The target was an RNA-binding S4 domain-containing protein from Eubacteriales. Its site was a largely helical surface, where small and hydrophobic residues were bordered by charged side chains and an N-terminal loop.

Target sequence: MRGYIPPADDDERLFVRRLGDLVQVVRQRGTSRSTPFLSDRQQELARAALAGLGFEGYAFDGGYPDAERRILRLFGEYGAQEPLPAVCLFAQTLRADRALTHRDYLGALMSLGIRRECIGDILLSEDGAYLFVLDTVAPLVCDELSSVGRCSVCVRAGRAEELPGREERPAQTATVASLRLDAVLAAMLHISRGDAVQLVKSGMVEVNHVSTVSAHYEVFENDVFSIRGRGKYKLCGVGAKSRKGRTFVSYIEY

Starting 93-residue minibinder: MTFEELLEKLRALVDSIFSEDKTAEEYLDAFLSLIKEFLAENPDKAEIFTEEFIREYEEAREKAGKGEMTKEDAWLIAFFALYALGYYELKNQ

Predicted starting complex, target first:
Amino acid sequence: MRGYIPPADDDERLFVRRLGDLVQVVRQRGTSRSTPFLSDRQQELARAALAGLGFEGYAFDGGYPDAERRILRLFGEYGAQEPLPAVCLFAQTLRADRALTHRDYLGALMSLGIRRECIGDILLSEDGAYLFVLDTVAPLVCDELSSVGRCSVCVRAGRAEELPGREERPAQTATVASLRLDAVLAAMLHISRGDAVQLVKSGMVEVNHVSTVSAHYEVFENDVFSIRGRGKYKLCGVGAKSRKGRTFVSYIEY
Amino acid sequence: MTFEELLEKLRALVDSIFSEDKTAEEYLDAFLSLIKEFLAENPDKAEIFTEEFIREYEEAREKAGKGEMTKEDAWLIAFFALYALGYYELKNQ
Repeated sequence: MRGYIPPADDDERLFVRRLGDLVQVVRQRGTSRSTPFLSDRQQELARAALAGLGFEGYAFDGGYPDAERRILRLFGEYGAQEPLPAVCLFAQTLRADRALTHRDYLGALMSLGIRRECIGDILLSEDGAYLFVLDTVAPLVCDELSSVGRCSVCVRAGRAEELPGREERPAQTATVASLRLDAVLAAMLHISRGDAVQLVKSGMVEVNHVSTVSAHYEVFENDVFSIRGRGKYKLCGVGAKSRKGRTFVSYIEY
Repeated sequence: MTFEELLEKLRALVDSIFSEDKTAEEYLDAFLSLIKEFLAENPDKAEIFTEEFIREYEEAREKAGKGEMTKEDAWLIAFFALYALGYYELKNQ
């Protein structure tokens, strides 16, 4: 059975159960709910659950546009937008005698008794690291994180514009006849629709880290495309139709 | 019955389970009947419903026979069937 990926173990099965329960709460109560930070695998499982249930009012958000670890937000009946239940902190290194690693920062956070699910991405910079954490643990991190490895740190609020290597990429626009994978790839890669079909069918394309050979695969806003030999793209926006009935899209190339 | 029709009918059962007078056992029987009908017409898709899923269904029927099954239990089983269908759909579009 190509393309079928069940939960691999009891932990993943429990995660899928909890997600189903959470969607039920949202449907029954009409109020929004959020998960903790999810791994890439958990996000894959969650998409399958949401697709099966036909639940469309959701978003993945890790605190910045290209986050790997993301919170799943499930929106209630009216779709009220509440703030992301996570914050960005910066742990500034005061006197380091060596470069601190992602493992050093993660280990320090875990030593405070913070569960991994409360911790999003850790982005290293020259003089410290940006730490994405659930707002429920942010006070603990601010109050108690005083060292990483053997280096003293001072924690402050982080700012999105300070993120390392986060140059704004100019969004590009195009029009597509439909939100099919082949049509969108053709537009983003500046190739013929036929060449895009061949890329997809040859197994050169992943959508959200999942290999896809269906040229008519429906794509959505915020989908990420990895094309072997061509690079990585993100569909940033799906807009209005043009006068000719084509859909405007915006995307970035990484 | 087509894949899309099965998905629609299963979702409808899931959506109604907490608002109707149907018992957990009646819901489970309705859900199983739909799956059996689909598989009879689509034997090439039997692997969507894993051996583990089949075992869970059998355990649920035993639980229902003892009067121990809740609507939450029935919903959960239906949810895992929908999950399997959703995952199949995402991977094979």

All structures and changes in binding were predicted by computer, and none was measured experimentally.

In the starting model, binder helix 4 laid Trp75, Leu76, Phe79, Phe80, Leu82, Tyr83, Tyr87 and Leu90 across the surface around target Val16, Gly20, Ala48, Ala49 and Gly52. Each mutant was made from the best design so far and compared with it. All replacements were in the binder, and target residues are labelled as such.

Glu47Trp with Tyr87Ile made predicted binding much weaker. Glu47 had touched target Met1, while Tyr87 had rested on target Ile5 and Ala48 and hydrogen-bonded to target Glu44. Isoleucine cannot form that bond, a possible cause, but no reliable complex was obtained and the pair was dropped.

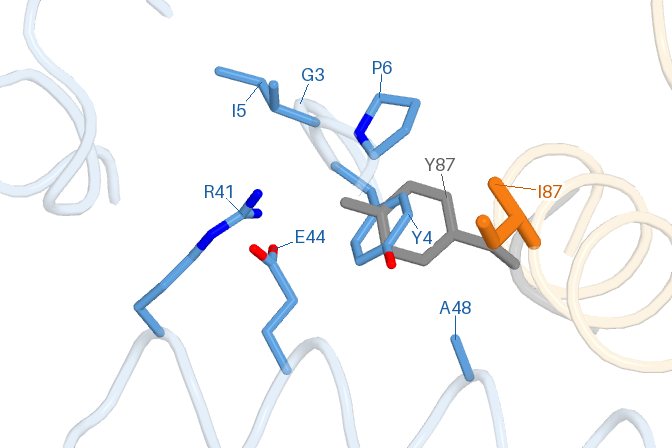
Tyr87Ile near target Ile5, Glu44 and Ala48, with the old side chain gray, the new one orange and target residues blue. In every panel, a dashed line is a polar contact in that particular model; a bond that most other predictions lack is treated as absent in the text.

Arg11Gln, Val14Ser and Leu76Phe together were expected to enhance affinity and were carried forward. Gln11 preserved arginine's hydrogen bonds to the backbone of target Ala51 and Gly52, and position 14 made no persistent contact in either form. Whereas Leu76 had reached only target Arg17, Phe76 also covered target Gly20 and Asp21. A broad ring may suit the space left by glycine's missing side chain, although this replacement was not tested alone.

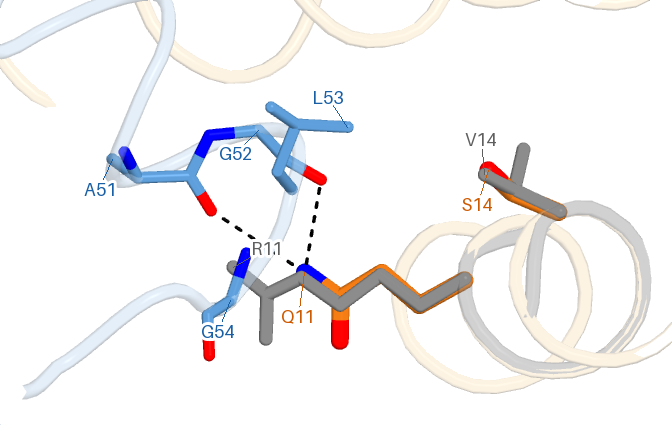
Arg11Gln and Val14Ser with target Ala51 to Gly54, the old binder superposed on the new pose.

With Glu56Lys and Glu72Phe, predicted binding was far weaker, and neither was kept. Neither glutamate had a stable target contact in the best design so far, and the mutant could not be placed with confidence, so the contacts did not explain the loss.

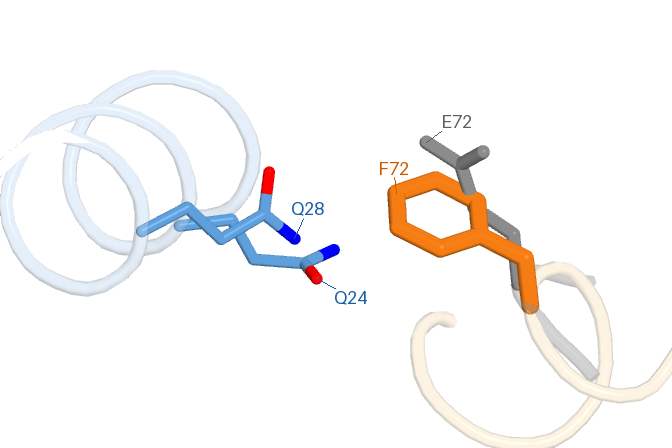
Glu72Phe near target Gln24 and Gln28, overlaid on the earlier design's pose.

Phe31Leu plus Glu52Ala gave stronger predicted binding, and this mutant became the best design so far. Neither original residue had been in steady contact with the target, nor was Leu31, but Ala52 settled against target Arg13. The binder shifted, bringing Thr50 onto target Pro6 and Arg55 into a salt bridge with target Asp10, though also near the like charge of target Arg13. Gln11 lost its bond to target Ala51. The small alanine may have let helix 3 approach more closely, but an indirect effect of Leu31 could not be excluded.

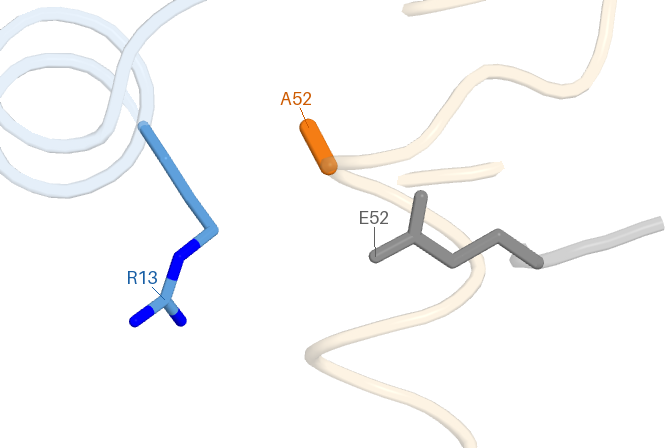
Glu52Ala beside target Arg13, the old binder superposed on the new pose.

Ile48Ala and Trp75Tyr were expected to reduce affinity greatly and were discarded. Ile48 had only grazed target Tyr4, whereas Trp75 had lain against target Gly20 and Gln24. A smaller ring might cover that patch less well, though the model was too uncertain to show it.

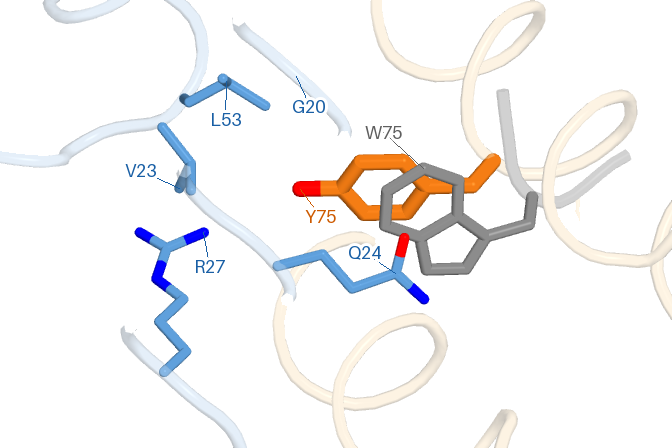
Trp75Tyr near target Gly20, Gln24 and Arg27.

The mutant carrying Asp15Glu, Phe80Tyr and Tyr83Leu had weaker predicted binding and was not retained. The longer Glu15 gained a salt bridge with target Arg27. However, Tyr80 lost target Arg13 and Arg17, and Leu83 gave up target Pro7, Leu45 and Ala48 while picking up target Tyr4. The lost central packing probably outweighed the new peripheral charge pair.

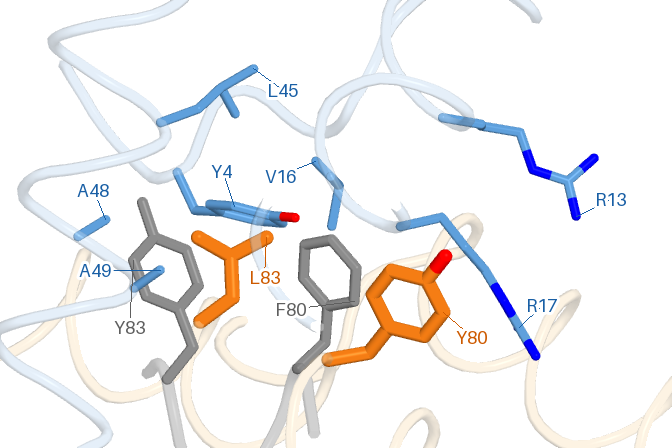
Tyr83Leu and Phe80Tyr among target Arg13, Val16, Leu45 and Ala49.

Gln11Arg, Ala52Glu and Phe76Leu, all returns to starting residues, were expected to reduce affinity and were set aside. Arg11 regained the backbone bond to target Ala51, but Glu52 lost hold of target Arg13, and Leu76 no longer reached target Gly20 or Asp21. This supported the earlier readings of Ala52 and Phe76 without separating them.

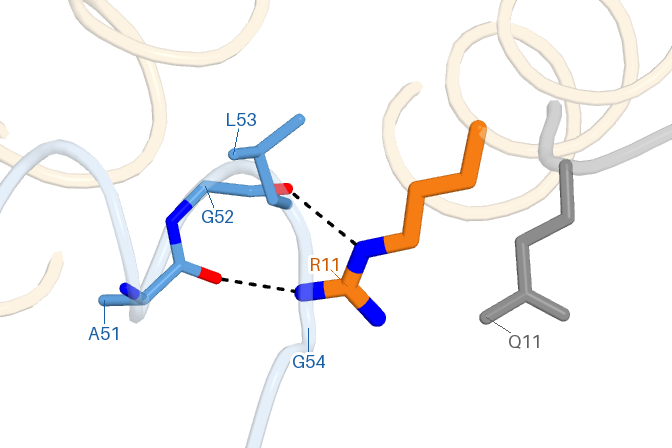
Gln11Arg beside target Ala51, Gly52 and Leu53.

After Arg55Tyr and Phe79Trp, predicted binding was much weaker, so both were rejected. The binder adopted a different pose, and Tyr55 offered nothing in place of the salt bridge to target Asp10. Phe79 had fitted among target Val16, Gly20, Ala49 and Leu53, whereas Trp79 met target Arg13 and Val16, suggesting that the indole was too large for the original niche.

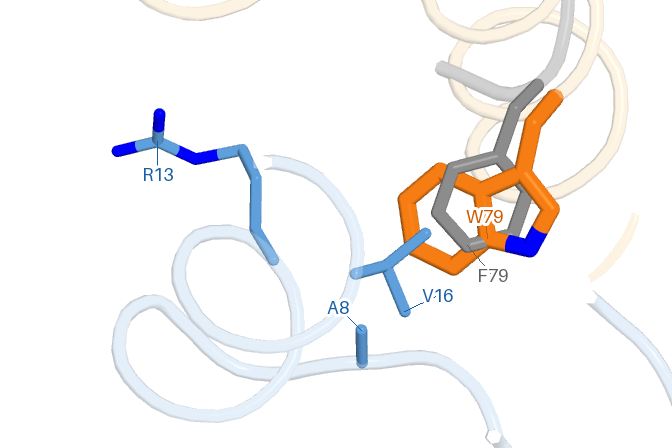
Phe79Trp with target Ala8, Arg13 and Val16, the old binder superposed on the new pose.

Combining Glu56Asp, Leu82Pro and Lys91Ile was expected to reduce affinity sharply. In the best design so far, which was retained, Glu56 formed salt bridges with target Arg13 and Arg17, Leu82 covered target Gly52 and Leu53, and Lys91 paired with target Glu44. No dependable complex emerged. Proline may have distorted helix 4, and the other replacements may have disrupted the charge pairs.

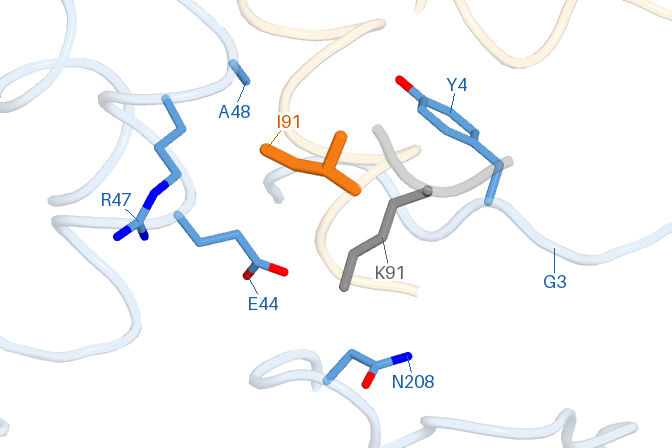
Lys91Ile near target Tyr4 and Glu44, overlaid on the earlier design's pose.

Gln11Asn with Ala52Ser left predicted binding far weaker and was abandoned. The shorter asparagine might not reach the backbone of target Gly52, and serine would add polarity where alanine met target Arg13. Both ideas remained conjecture, as the binder's position was unresolved.

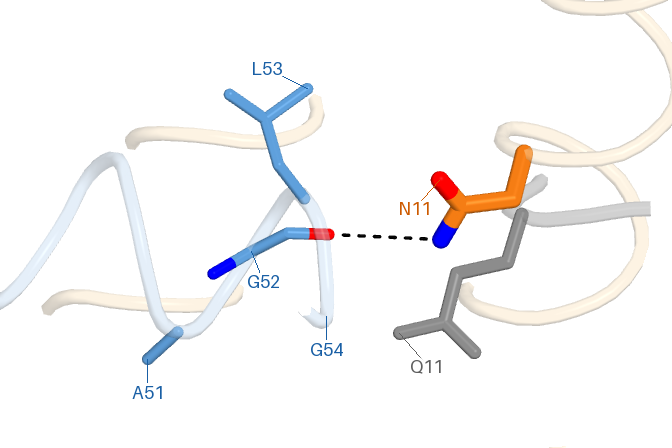
Gln11Asn beside target Gly52 and Leu53.

Glu47Ala and Phe76Ala were expected to reduce affinity substantially and were not adopted. Ala47 lost the contact with target Tyr4, and Ala76 kept target Arg17 but not target Gly20 or Asp21. As with leucine, a smaller residue at position 76 uncovered this patch, plausibly contributing to the loss.

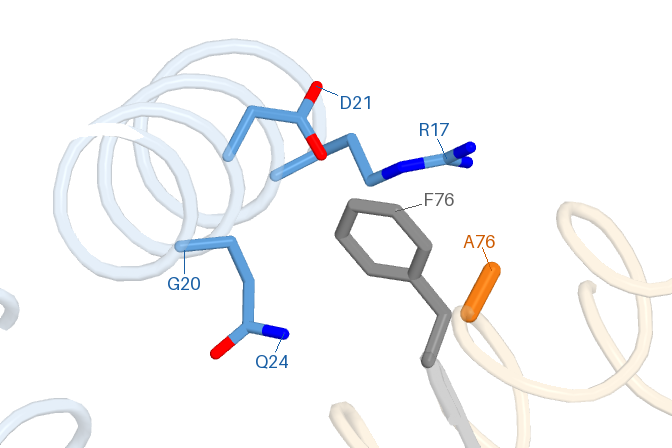
Phe76Ala opposite target Arg17, Gly20 and Asp21.

For Tyr83Leu with Leu90Lys, predicted binding was much weaker, and the mutant, which had no well-defined pose, was dropped. Tyr83 had spanned target Pro7, Val16, Leu45, Ala48 and Ala49, and Leu90 had leaned on target Arg47 and Ala48. Leucine probably filled less of the tyrosine's space, while lysine may have been repelled by the arginine.

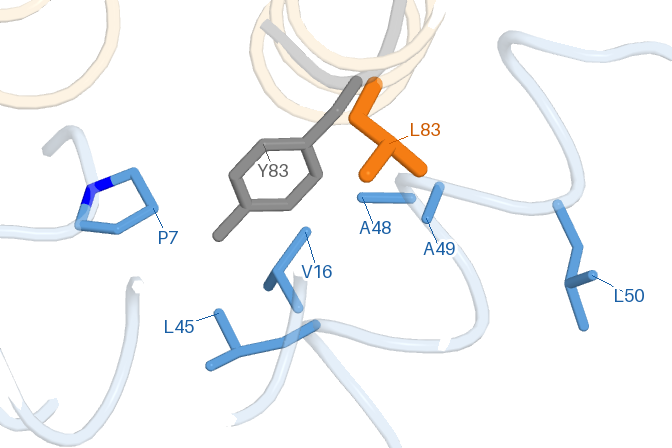
Tyr83Leu among target Pro7, Val16 and Leu45, overlaid on the earlier design's pose.

Pairing Ala52Glu with Trp75Ile was expected to reduce affinity markedly, and neither was carried forward. No trustworthy arrangement was found. Glutamate had already failed to hold target Arg13 steadily in an earlier mutant, and branched isoleucine would lack the flat face that tryptophan presented to target Gly20 and Gln24.

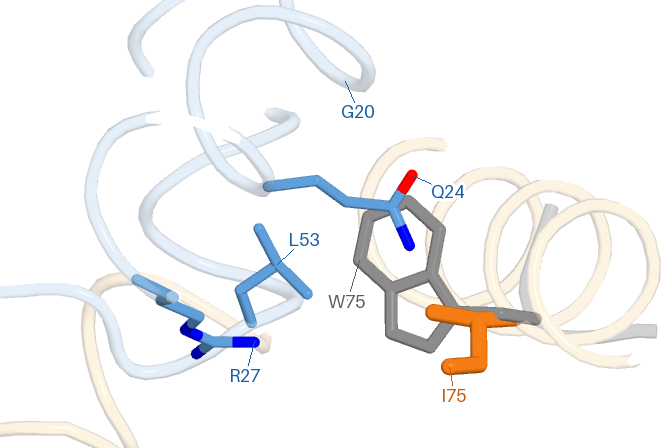
Trp75Ile near target Gly20 and Gln24, overlaid on the earlier design's pose.

Glu56Gln, Ala64Lys and Trp75Tyr produced far weaker predicted binding and were rejected. Ala64 had made no lasting target contact. Although the new interface could not be defined, likelier causes were the loss of charge opposite target Arg13 and Arg17 and the smaller ring at position 75.

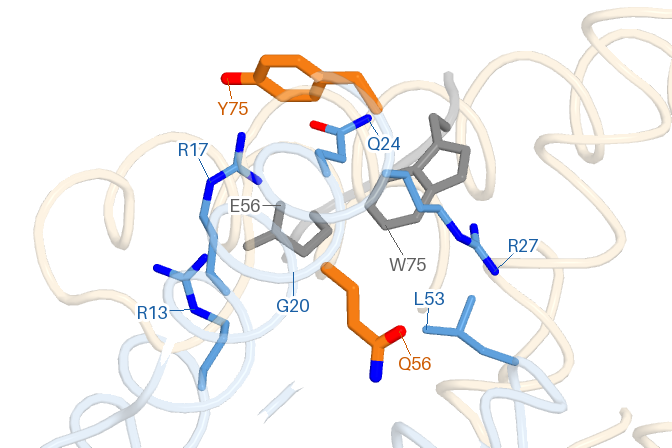
Trp75Tyr and Glu56Gln with target Arg13, Arg17, Gly20 and Gln24, overlaid on the earlier design's pose.

Gln11Tyr, Phe18Tyr and Leu82Val were expected to reduce affinity greatly and were discarded. Gln11 and Leu82 had both engaged target Gly52 and Leu53, while Phe18 had only brushed target Gln24. Bulky Tyr11 and shorter Val82 may have spoiled the fit at that target helix end, but no credible complex was available to check.

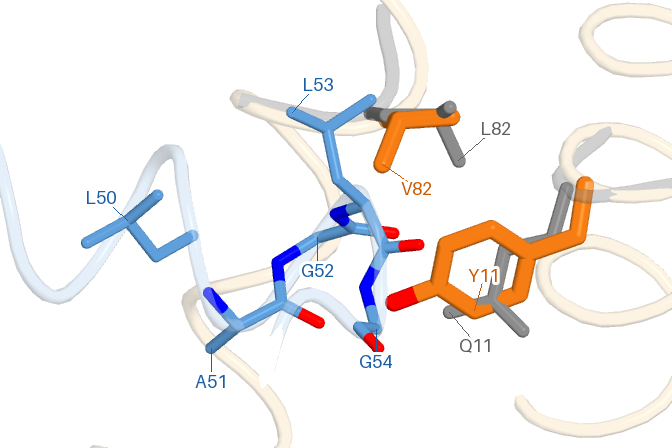
Gln11Tyr and Leu82Val around target Gly52 and Leu53, overlaid on the earlier design's pose.

When Phe18Tyr accompanied Leu82Ser, predicted binding was again much weaker, with the pose uncertain, and the pair was not kept. Small, polar serine would be a poor substitute for leucine against target Gly52 and Leu53, although Tyr18, shared with the preceding mutant, could also have been responsible.

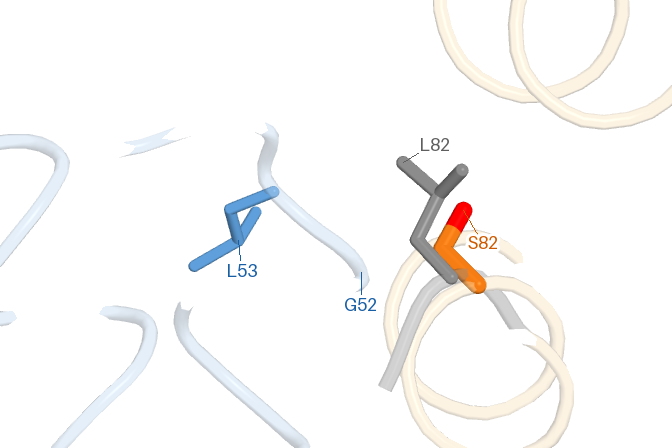
Leu82Ser beside target Gly52 and Leu53.

Glu56Trp with Phe76Ala was expected to reduce affinity severely and was set aside. The binder could not be reliably positioned. Both original residues had engaged target Arg17, one by charge and the other by packing, so this part of the site probably lost both kinds of support.

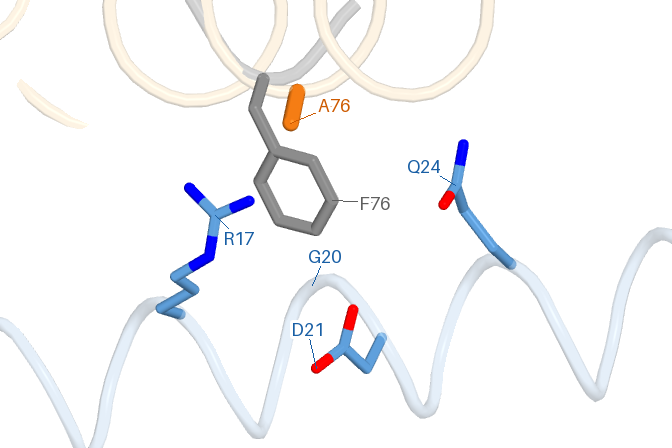
Phe76Ala near target Arg17, Gly20 and Asp21, overlaid on the earlier design's pose.

The best design overall carried Arg11Gln, Val14Ser, Phe31Leu, Glu52Ala and Leu76Phe, and its predicted binding was far stronger than that of the start, with a confidently modelled interface.

Final sequence: MTFEELLEKLQALSDSIFSEDKTAEEYLDALLSLIKEFLAENPDKAEIFTEAFIREYEEAREKAGKGEMTKEDAWFIAFFALYALGYYELKNQ

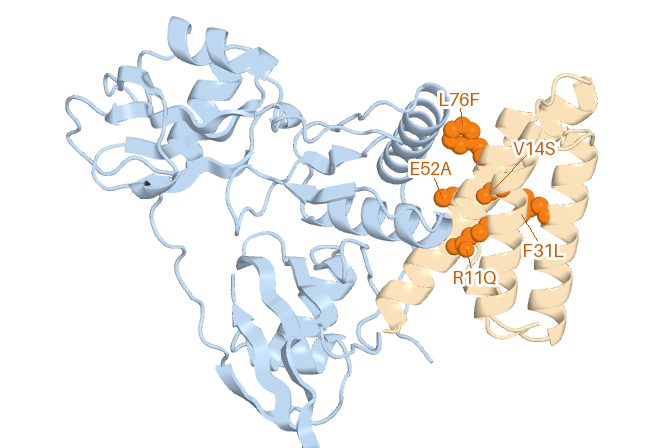
The final complex, with the target pale blue, the binder pale orange and side chains differing from the start as orange spheres.

The predictions favored a binder whose helix 4 covered the target's small and hydrophobic residues with large side chains: Trp75 and Phe76 over target Gly20, Phe79, Phe80 and Tyr83 around target Val16, Leu82 on target Gly52, and Tyr87 and Leu90 by target Ala48. Around this core, they favored a small Ala52 beside target Arg13, a hydrogen-bond donor at position 11 long enough to reach the target backbone, and complementary charges, with Glu56 facing target Arg13 and Arg17, Arg55 facing target Asp10, and Lys91 facing target Glu44. Because replacements always came in groups, these individual preferences remained inferences. The changes to avoid, by the same predictions, were shrinking the interface aromatics, enlarging Phe79, putting proline or polar residues in place of the contacting leucines, and removing the flanking salt bridges.